# A nanobody against a bacterial DUF503 protein

Our target is a bacterial DUF503 domain-containing protein, or possibly one domain of it: MIIGVLTLDFFLAYSHSLKEKRRFINSFIGRIQHRFNVSVSEVDFQDSWQRARIAVALVNSEGSMVRQVMDKILAEANDYPEAVLSGHKLDLY

Our starting nanobody, numbered sequentially like the target: QVQLQESGGGLVQAGGSLRLSCAASGSIVSDYSMTWYRQAPGKQREWVATMLPDGRTEYASSVEGRFTLSRDNAKNTVYLQMNSLKPEDTAVYYCNLQTRSAKYWGQGTQVTVSS

A model of the two together, with the target as the first chain:
Amino acid sequence: MIIGVLTLDFFLAYSHSLKEKRRFINSFIGRIQHRFNVSVSEVDFQDSWQRARIAVALVNSEGSMVRQVMDKILAEANDYPEAVLSGHKLDLY
Amino acid sequence: QVQLQESGGGLVQAGGSLRLSCAASGSIVSDYSMTWYRQAPGKQREWVATMLPDGRTEYASSVEGRFTLSRDNAKNTVYLQMNSLKPEDTAVYYCNLQTRSAKYWGQGTQVTVSS
Repeated sequence: MIIGVLTLDFFLAYSHSLKEKRRFINSFIGRIQHRFNVSVSEVDFQDSWQRARIAVALVNSEGSMVRQVMDKILAEANDYPEAVLSGHKLDLY
Repeated sequence: QVQLQESGGGLVQAGGSLRLSCAASGSIVSDYSMTWYRQAPGKQREWVATMLPDGRTEYASSVEGRFTLSRDNAKNTVYLQMNSLKPEDTAVYYCNLQTRSAKYWGQGTQVTVSS
């Protein structure tokens, strides 16, 4: 059993309020959940309107499958137009 | 279409300085978020610094105090002044222009810091 956790740090260059941040958070999370069978949530910086930390979790019998899915999600994060991906980390358990 | 051209990379000894340039066409640099990333061989891309449209700057902790963003609106160009360079700063540096709907990337410029 392999559990993967991808942590994504974003800087929200165009966010001017917590409302605008929530719009980004909901949009990104919704897109990931629609396209991938993963658990995803904001996990830090809830009081900041310009920073977000989002965690993605996946369980699989094969670590190669976890890495493939997480690589695709990372590419989505890098290409997402409203945010600067300022950090990422993949942990396998 | 938006095009970005990086320049200013090269070989420099540790402790030295370089200034990278990112010249833009098809968009105005002061209207958008301008970001520098870097990637060393065998490593994942690392965020370096971002300049917001209002001129505010944010830096990665590994470069804060050593690197400075600036821009010249008449030349439609963003600069990354890199001081006190270390071998760990060796990477290809990429410029990025980000709108609300799209991201645009330059080709990258190599920075090599020798000891």

Every structure and outcome here is a computational prediction, and none comes from an experiment.

## 1. L52Y

We begin with the starting nanobody as our baseline and make the mutation L52Y in CDR2. The leucine rests against F11 and A13 of the target.

The predicted effect is negative. The variant has no reliable placement on the target, so we cannot read its contacts. Those target residues are nonpolar, and one possibility is that tyrosine's hydroxyl finds no partner there.

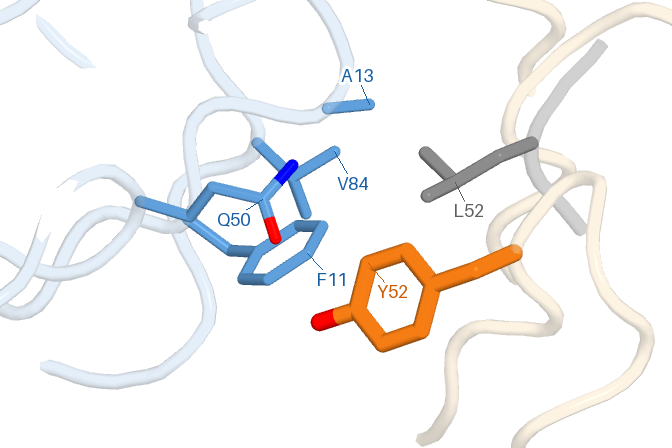
L52Y beside target F11, A13, Q50 and V84, with the old side chain in gray, the new one in orange and the target's residues in blue. The close-ups each come from a single predicted structure, whose polar contacts are dashed; the text follows the consensus of the predictions, so the two can differ.

## 2. R100L

Now to CDR3, with R100L. The arginine lies against target Y14 and hydrogen bonds to its backbone. It also sits near another positive charge, the target's R23.

This mutation has a negative predicted effect and leaves the binding geometry uncertain. Leucine removes the like charge, but its side chain cannot hydrogen bond. Perhaps what arginine does at Y14 outweighs any repulsion.

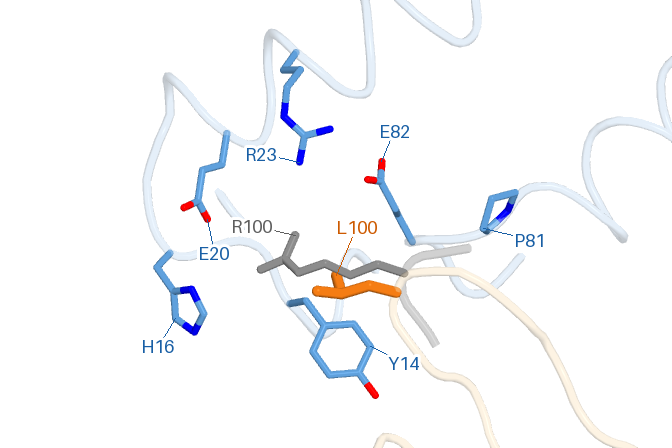
R100L with target Y14, H16, E20, R23, P81 and E82.

## 3. R100V

At the same position, R100V puts a short, branched side chain in place of the arginine that contacts target Y14 and its backbone.

Here the predicted effect is strongly negative, again without a trustworthy model of the complex. Valine has neither arginine's reach nor its polar tip, and both may matter. We keep R100.

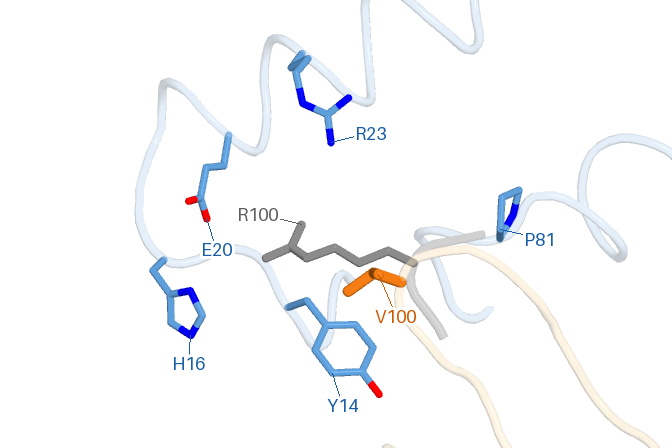
R100V with target Y14, H16, E20, R23 and P81.

## 4. K103Y

Further along CDR3 we try K103Y. The lysine lies across target D79 and P81 and hydrogen bonds to the target backbone at N78, Y80 and A83.

The prediction comes out negative, and the nanobody's position becomes unclear. Lysine is slender and flexible, so a broad, rigid ring may be hard to fit into its place. The baseline stays.

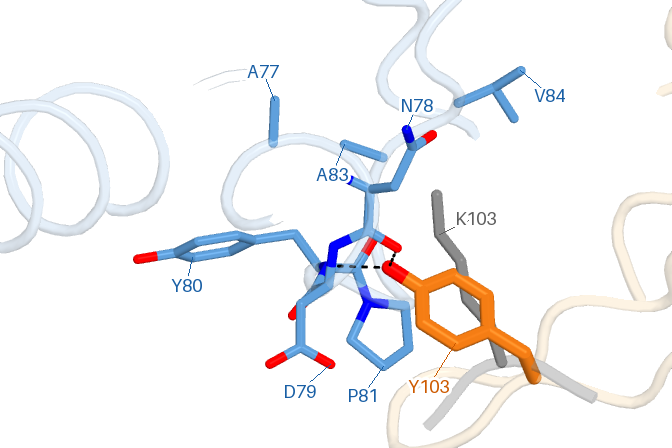
K103Y near target N78, D79, Y80, P81 and A83.

## 5. S101R

Next is S101R, also in CDR3. The serine only brushes target P81.

The predicted effect is neutral. Arginine makes the same faint contact, and its extra length and charge find no new partner. This position probably lies at the fringe of the interface, and we leave it as serine.

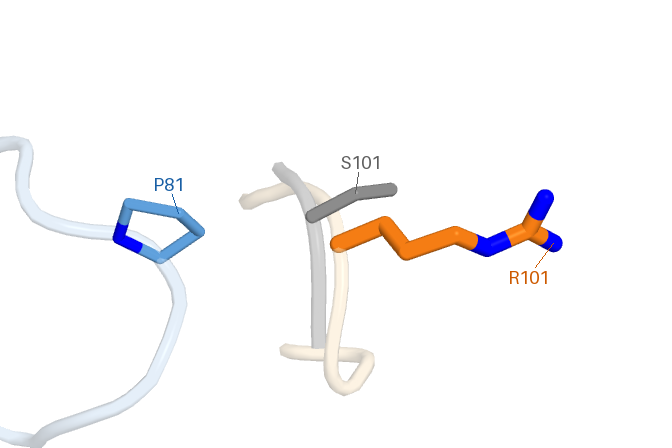
S101R beside target P81.

## 6. T35Y

Let's move to CDR1 and T35Y. The threonine makes only glancing contact with V84, on a strand of the target.

For this variant the predicted effect is negative, and no dependable arrangement of the two proteins emerges. Light contact need not mean spare room: tyrosine may crowd the target or neighbouring nanobody side chains. T35 stays.

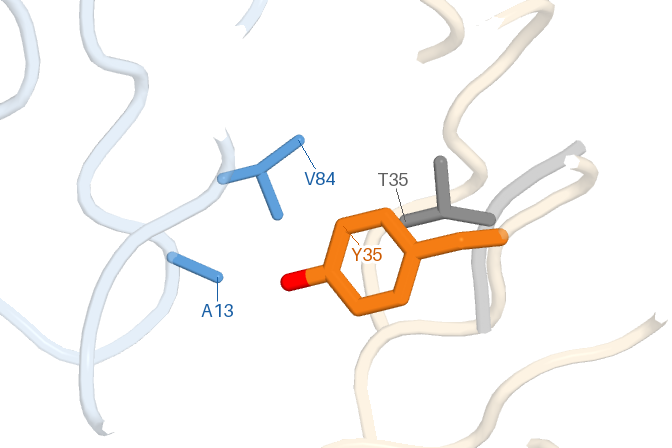
T35Y with target A13 and V84.

## 7. V29I + S33I + A102S

This variant combines V29I + S33I in CDR1 with A102S in CDR3. V29 has no persistent contact with the target. S33 leans on target Y14 and hydrogen bonds to it through the nanobody backbone, while A102 grazes target P81.

Taken together, their predicted effect is neutral. I33 keeps the backbone bond and nestles against target A13, Y14 and V84. I29 still makes no lasting contact, and S102 still grazes P81. Elsewhere, the nanobody's K103 loses its bond to the backbone of target A83. Gains and losses may cancel, but we cannot separate the mutations, and none is carried forward.

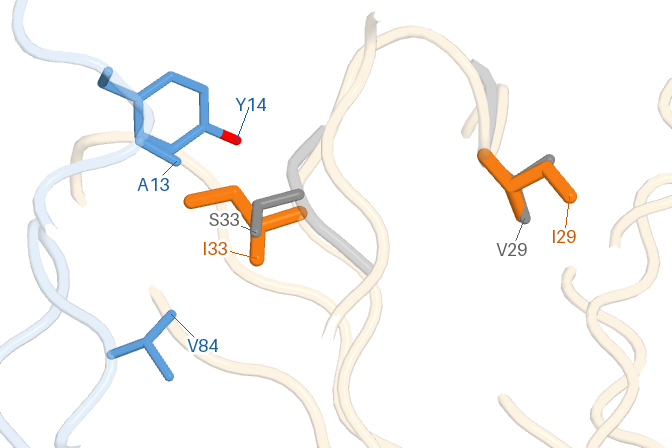
S33I and V29I, shown with target A13, Y14 and V84.

## 8. R100I

We return to CDR3 for R100I. The baseline's arginine still rests on target Y14 and bonds to its backbone, close to target R23.

Negative is again the predicted effect, with the docking left unresolved. Isoleucine joins leucine and valine, which suggests that a nonpolar aliphatic side chain cannot replace arginine's long, hydrogen-bonding one.

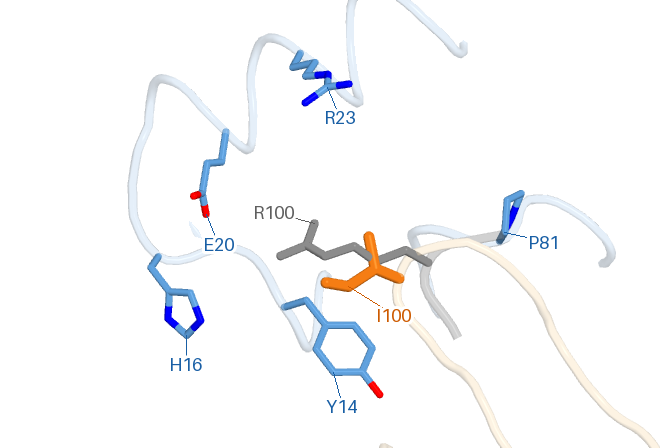
R100I with target Y14, H16, E20, R23 and P81.

## 9. A102T

Now consider A102T by itself. This CDR3 alanine makes minimal contact with target P81.

The prediction is essentially unchanged. Threonine touches P81 just as lightly, and its hydroxyl gains no bond to the target, so there seems little here for it to use. We are still working from the starting sequence.

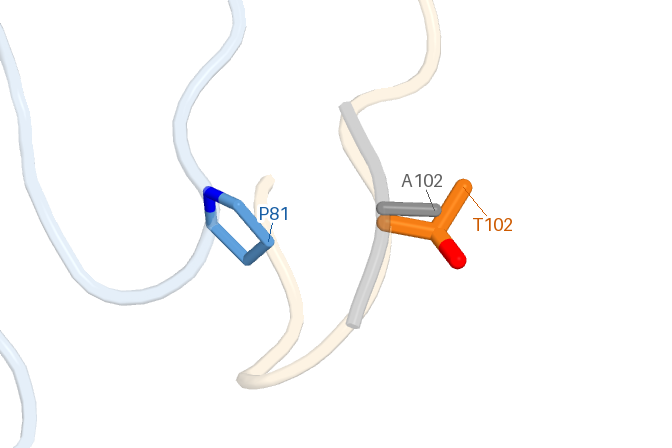
A102T beside target P81.

## 10. K103I

With K103I we revisit the CDR3 lysine that lies over target D79 and P81 and bonds to the backbone of target N78, Y80 and A83.

The predicted effect is positive, and this variant becomes the baseline. Notice that isoleucine gives up all of those hydrogen bonds and keeps only the contact with D79 and P81. A compact nonpolar group may suit the proline ring while avoiding the cost of stripping water from a charged amine. Compared with tyrosine, it is probably also an easier fit.

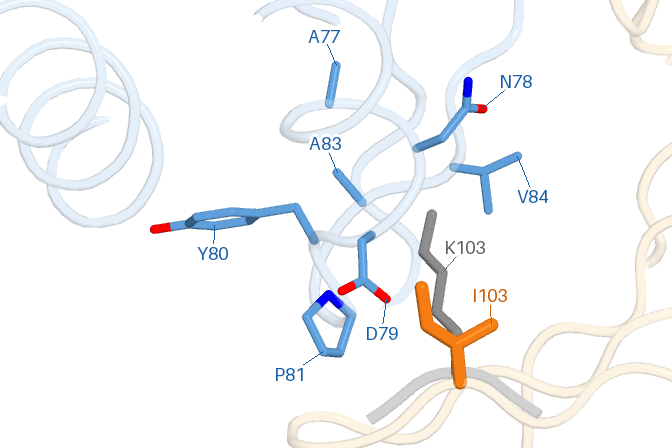
K103I near target N78, D79, Y80, P81 and A83.

## 11. R100T

On this baseline we make R100T. In the current model, the arginine's contact is with target Y14, which it lies against.

We get a strongly negative predicted effect, and the complex cannot be modelled with confidence. Threonine is polar, so polarity alone appears insufficient. Every replacement is shorter than arginine and uncharged, and the two that fare worst, valine and threonine, are the shortest. Reach is a plausible part of the explanation, and R100 stays.

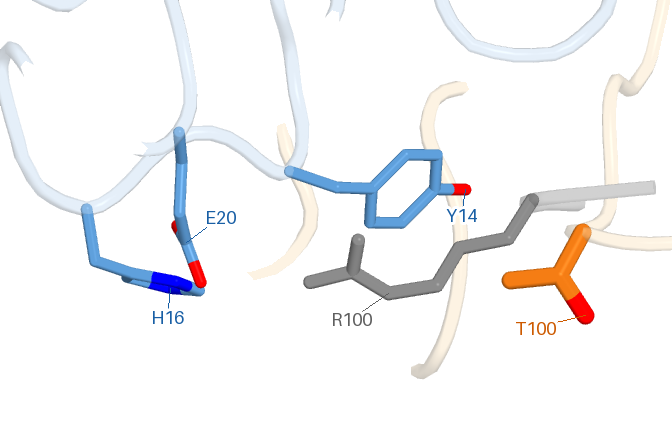
R100T laid onto the earlier design's pose, with target Y14, H16 and E20.

## 12. D31F

Back in CDR1, D31F exchanges an acid for an aromatic ring. The aspartate just skims target Y14.

The predicted effect is neutral. F31 rests against Y14 and bonds to it through the nanobody backbone. The nanobody's T50 also gains contact with target V84, and its P53 with target A13. The contacts do not explain why this brings no benefit, and we keep D31.

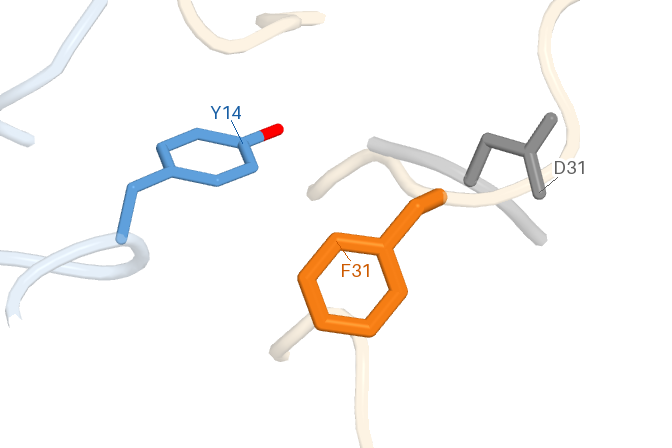
D31F beside target Y14.

## 13. L52F

In CDR2 we now try L52F. The leucine in this baseline sits against target A13.

This time the predicted effect is positive, so we carry F52 forward alongside I103. Phenylalanine reaches both F11 and A13 of the target, and its ring probably covers this nonpolar patch more fully. Recall that tyrosine, which differs only by a hydroxyl, had a negative effect. That points to the hydroxyl as the difficulty, although tyrosine was tested on an earlier baseline.

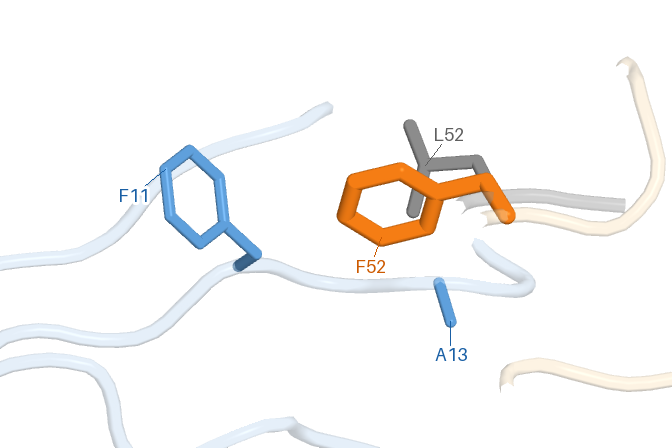
L52F with target F11 and A13.

## 14. Y32W + S101N + A102L

Here we combine Y32W in CDR1 with S101N + A102L in CDR3. Y32 lies against target Y14, while S101 and A102 each brush target P81.

The combination has a positive predicted effect, and all three mutations enter the baseline. Yet W32 only grazes Y14, and N101 and L102 remain marginal at P81. The gains appear elsewhere on the nanobody: the backbone of D31 bonds to target Y14, P53 settles against that same tyrosine, and the backbone of framework R45 bonds to target H88. The loops may be seating differently, but we cannot credit any single mutation.

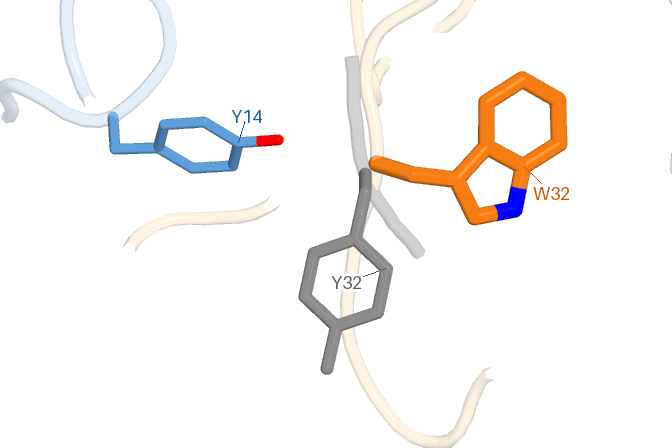
Y32W beside target Y14.

## 15. S33T

S33T adds a methyl group in CDR1. At this point the serine's contact is a hydrogen bond from its backbone to target Y14.

Its predicted effect is positive, and T33 joins the baseline. Threonine keeps the backbone bond, adds a side-chain hydrogen bond to Y14 and touches target A13. Its methyl may fit against the alanine while helping to orient the hydroxyl. Isoleucine also reached A13 but offered no hydroxyl, though its neutral result came with other mutations.

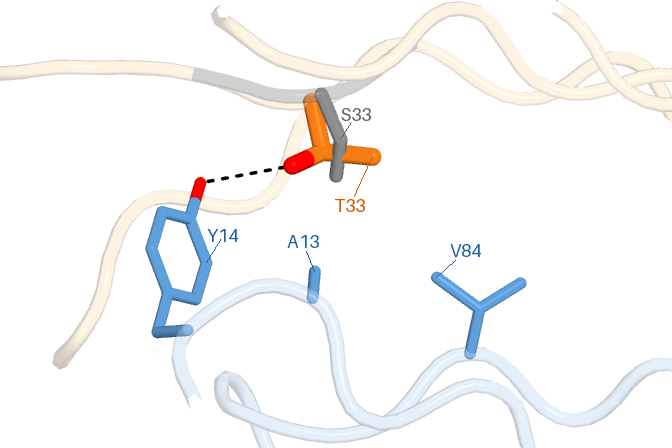
S33T with target A13, Y14 and V84.

## 16. T99V

T99V, in CDR3, replaces a hydroxyl with a methyl and keeps nearly the same shape. The threonine lightly touches target Y14 and P81.

The predicted effect is strongly negative. Valine still grazes Y14, but its neighbours change. The nanobody's T33 loses its backbone bond to target Y14, and its Q98 and R100 lose their bonds to the backbones of target P81 and Y14, respectively. New bonds from nanobody Q98 to the target E82 backbone, and from nanobody W105 to target D79, apparently do not compensate. The threonine hydroxyl may help hold CDR3 in shape, so we keep it.

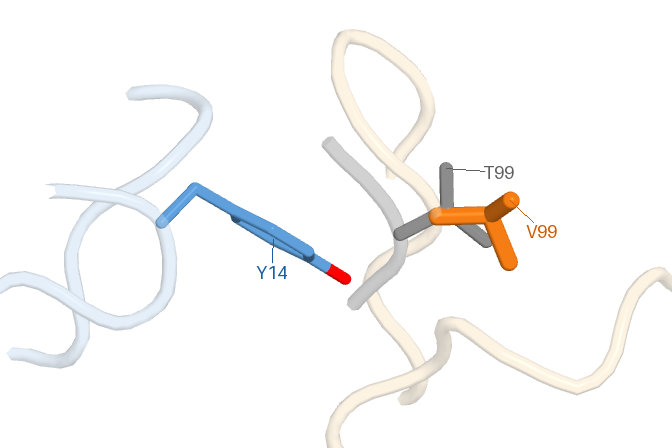
T99V beside target Y14.

## 17. I103W

Now I103W places a large aromatic side chain in CDR3, where isoleucine rests on target D79 and P81.

The effect is predicted to be large and negative, so I103 stays. Tryptophan contacts target D79, Y80 and P81, and the nanobody's D31 gains contact with target Y14. But nanobody T33 loses its contact with target A13, and framework Y37 and R45 lose their hydrogen bonds to target L85 and H88. The bulky ring may lever the nanobody away from its other contacts, which would also fit the result for tyrosine here.

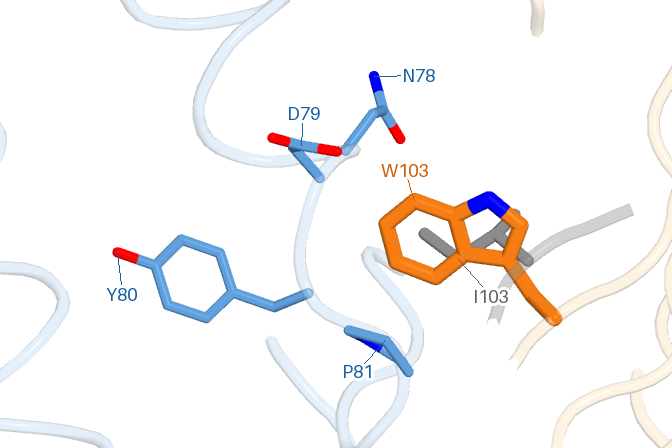
I103W with target N78, D79, Y80 and P81.

## What this target wants

Our best design carries Y32W + S33T + L52F + S101N + A102L + K103I. Its predicted binding is far better than that of the start, and its interface is modelled with confidence.

Here is its sequence: QVQLQESGGGLVQAGGSLRLSCAASGSIVSDWTMTWYRQAPGKQREWVATMFPDGRTEYASSVEGRFTLSRDNAKNTVYLQMNSLKPEDTAVYYCNLQTRNLIYWGQGTQVTVSS

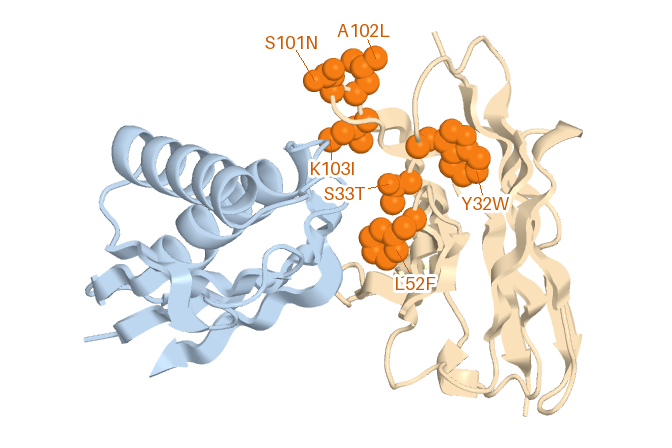
The whole final complex, with the target in pale blue, the nanobody in pale orange and side chains that differ from the start as orange spheres.

The predictions favor a nanobody that gathers around target Y14. The nanobody's D31, T33 and Q98 hydrogen bond to it through their backbones, and its P53 rests against it. At nanobody position 33, the preference is for threonine, which adds a side-chain bond and reaches target A13. At position 100 it is for arginine, which lies along Y14 and bonds to its backbone.

They also favor nonpolar side chains of the right size: phenylalanine at nanobody position 52, over target F11 and A13, and isoleucine at 103, over target D79 and P81.

Other supporting contacts were never mutated. Nanobody Q98 bonds to the target backbone at Y80, P81 and A83. In the framework, Y37 and R45 bond to target L85 and H88, respectively, while Q44 touches target H88, W47 touches target F11 and S86, and E58 also meets F11. Nanobody positions 101 and 102 appear tolerant.

As for what to avoid on the nanobody, the predictions argue against short, uncharged replacements for R100, bulky aromatics at 103, tyrosine at 35 or 52, and removing the hydroxyl of T99. Across this surface, they favor side chains that fit while preserving their neighbours' hydrogen bonds to the target.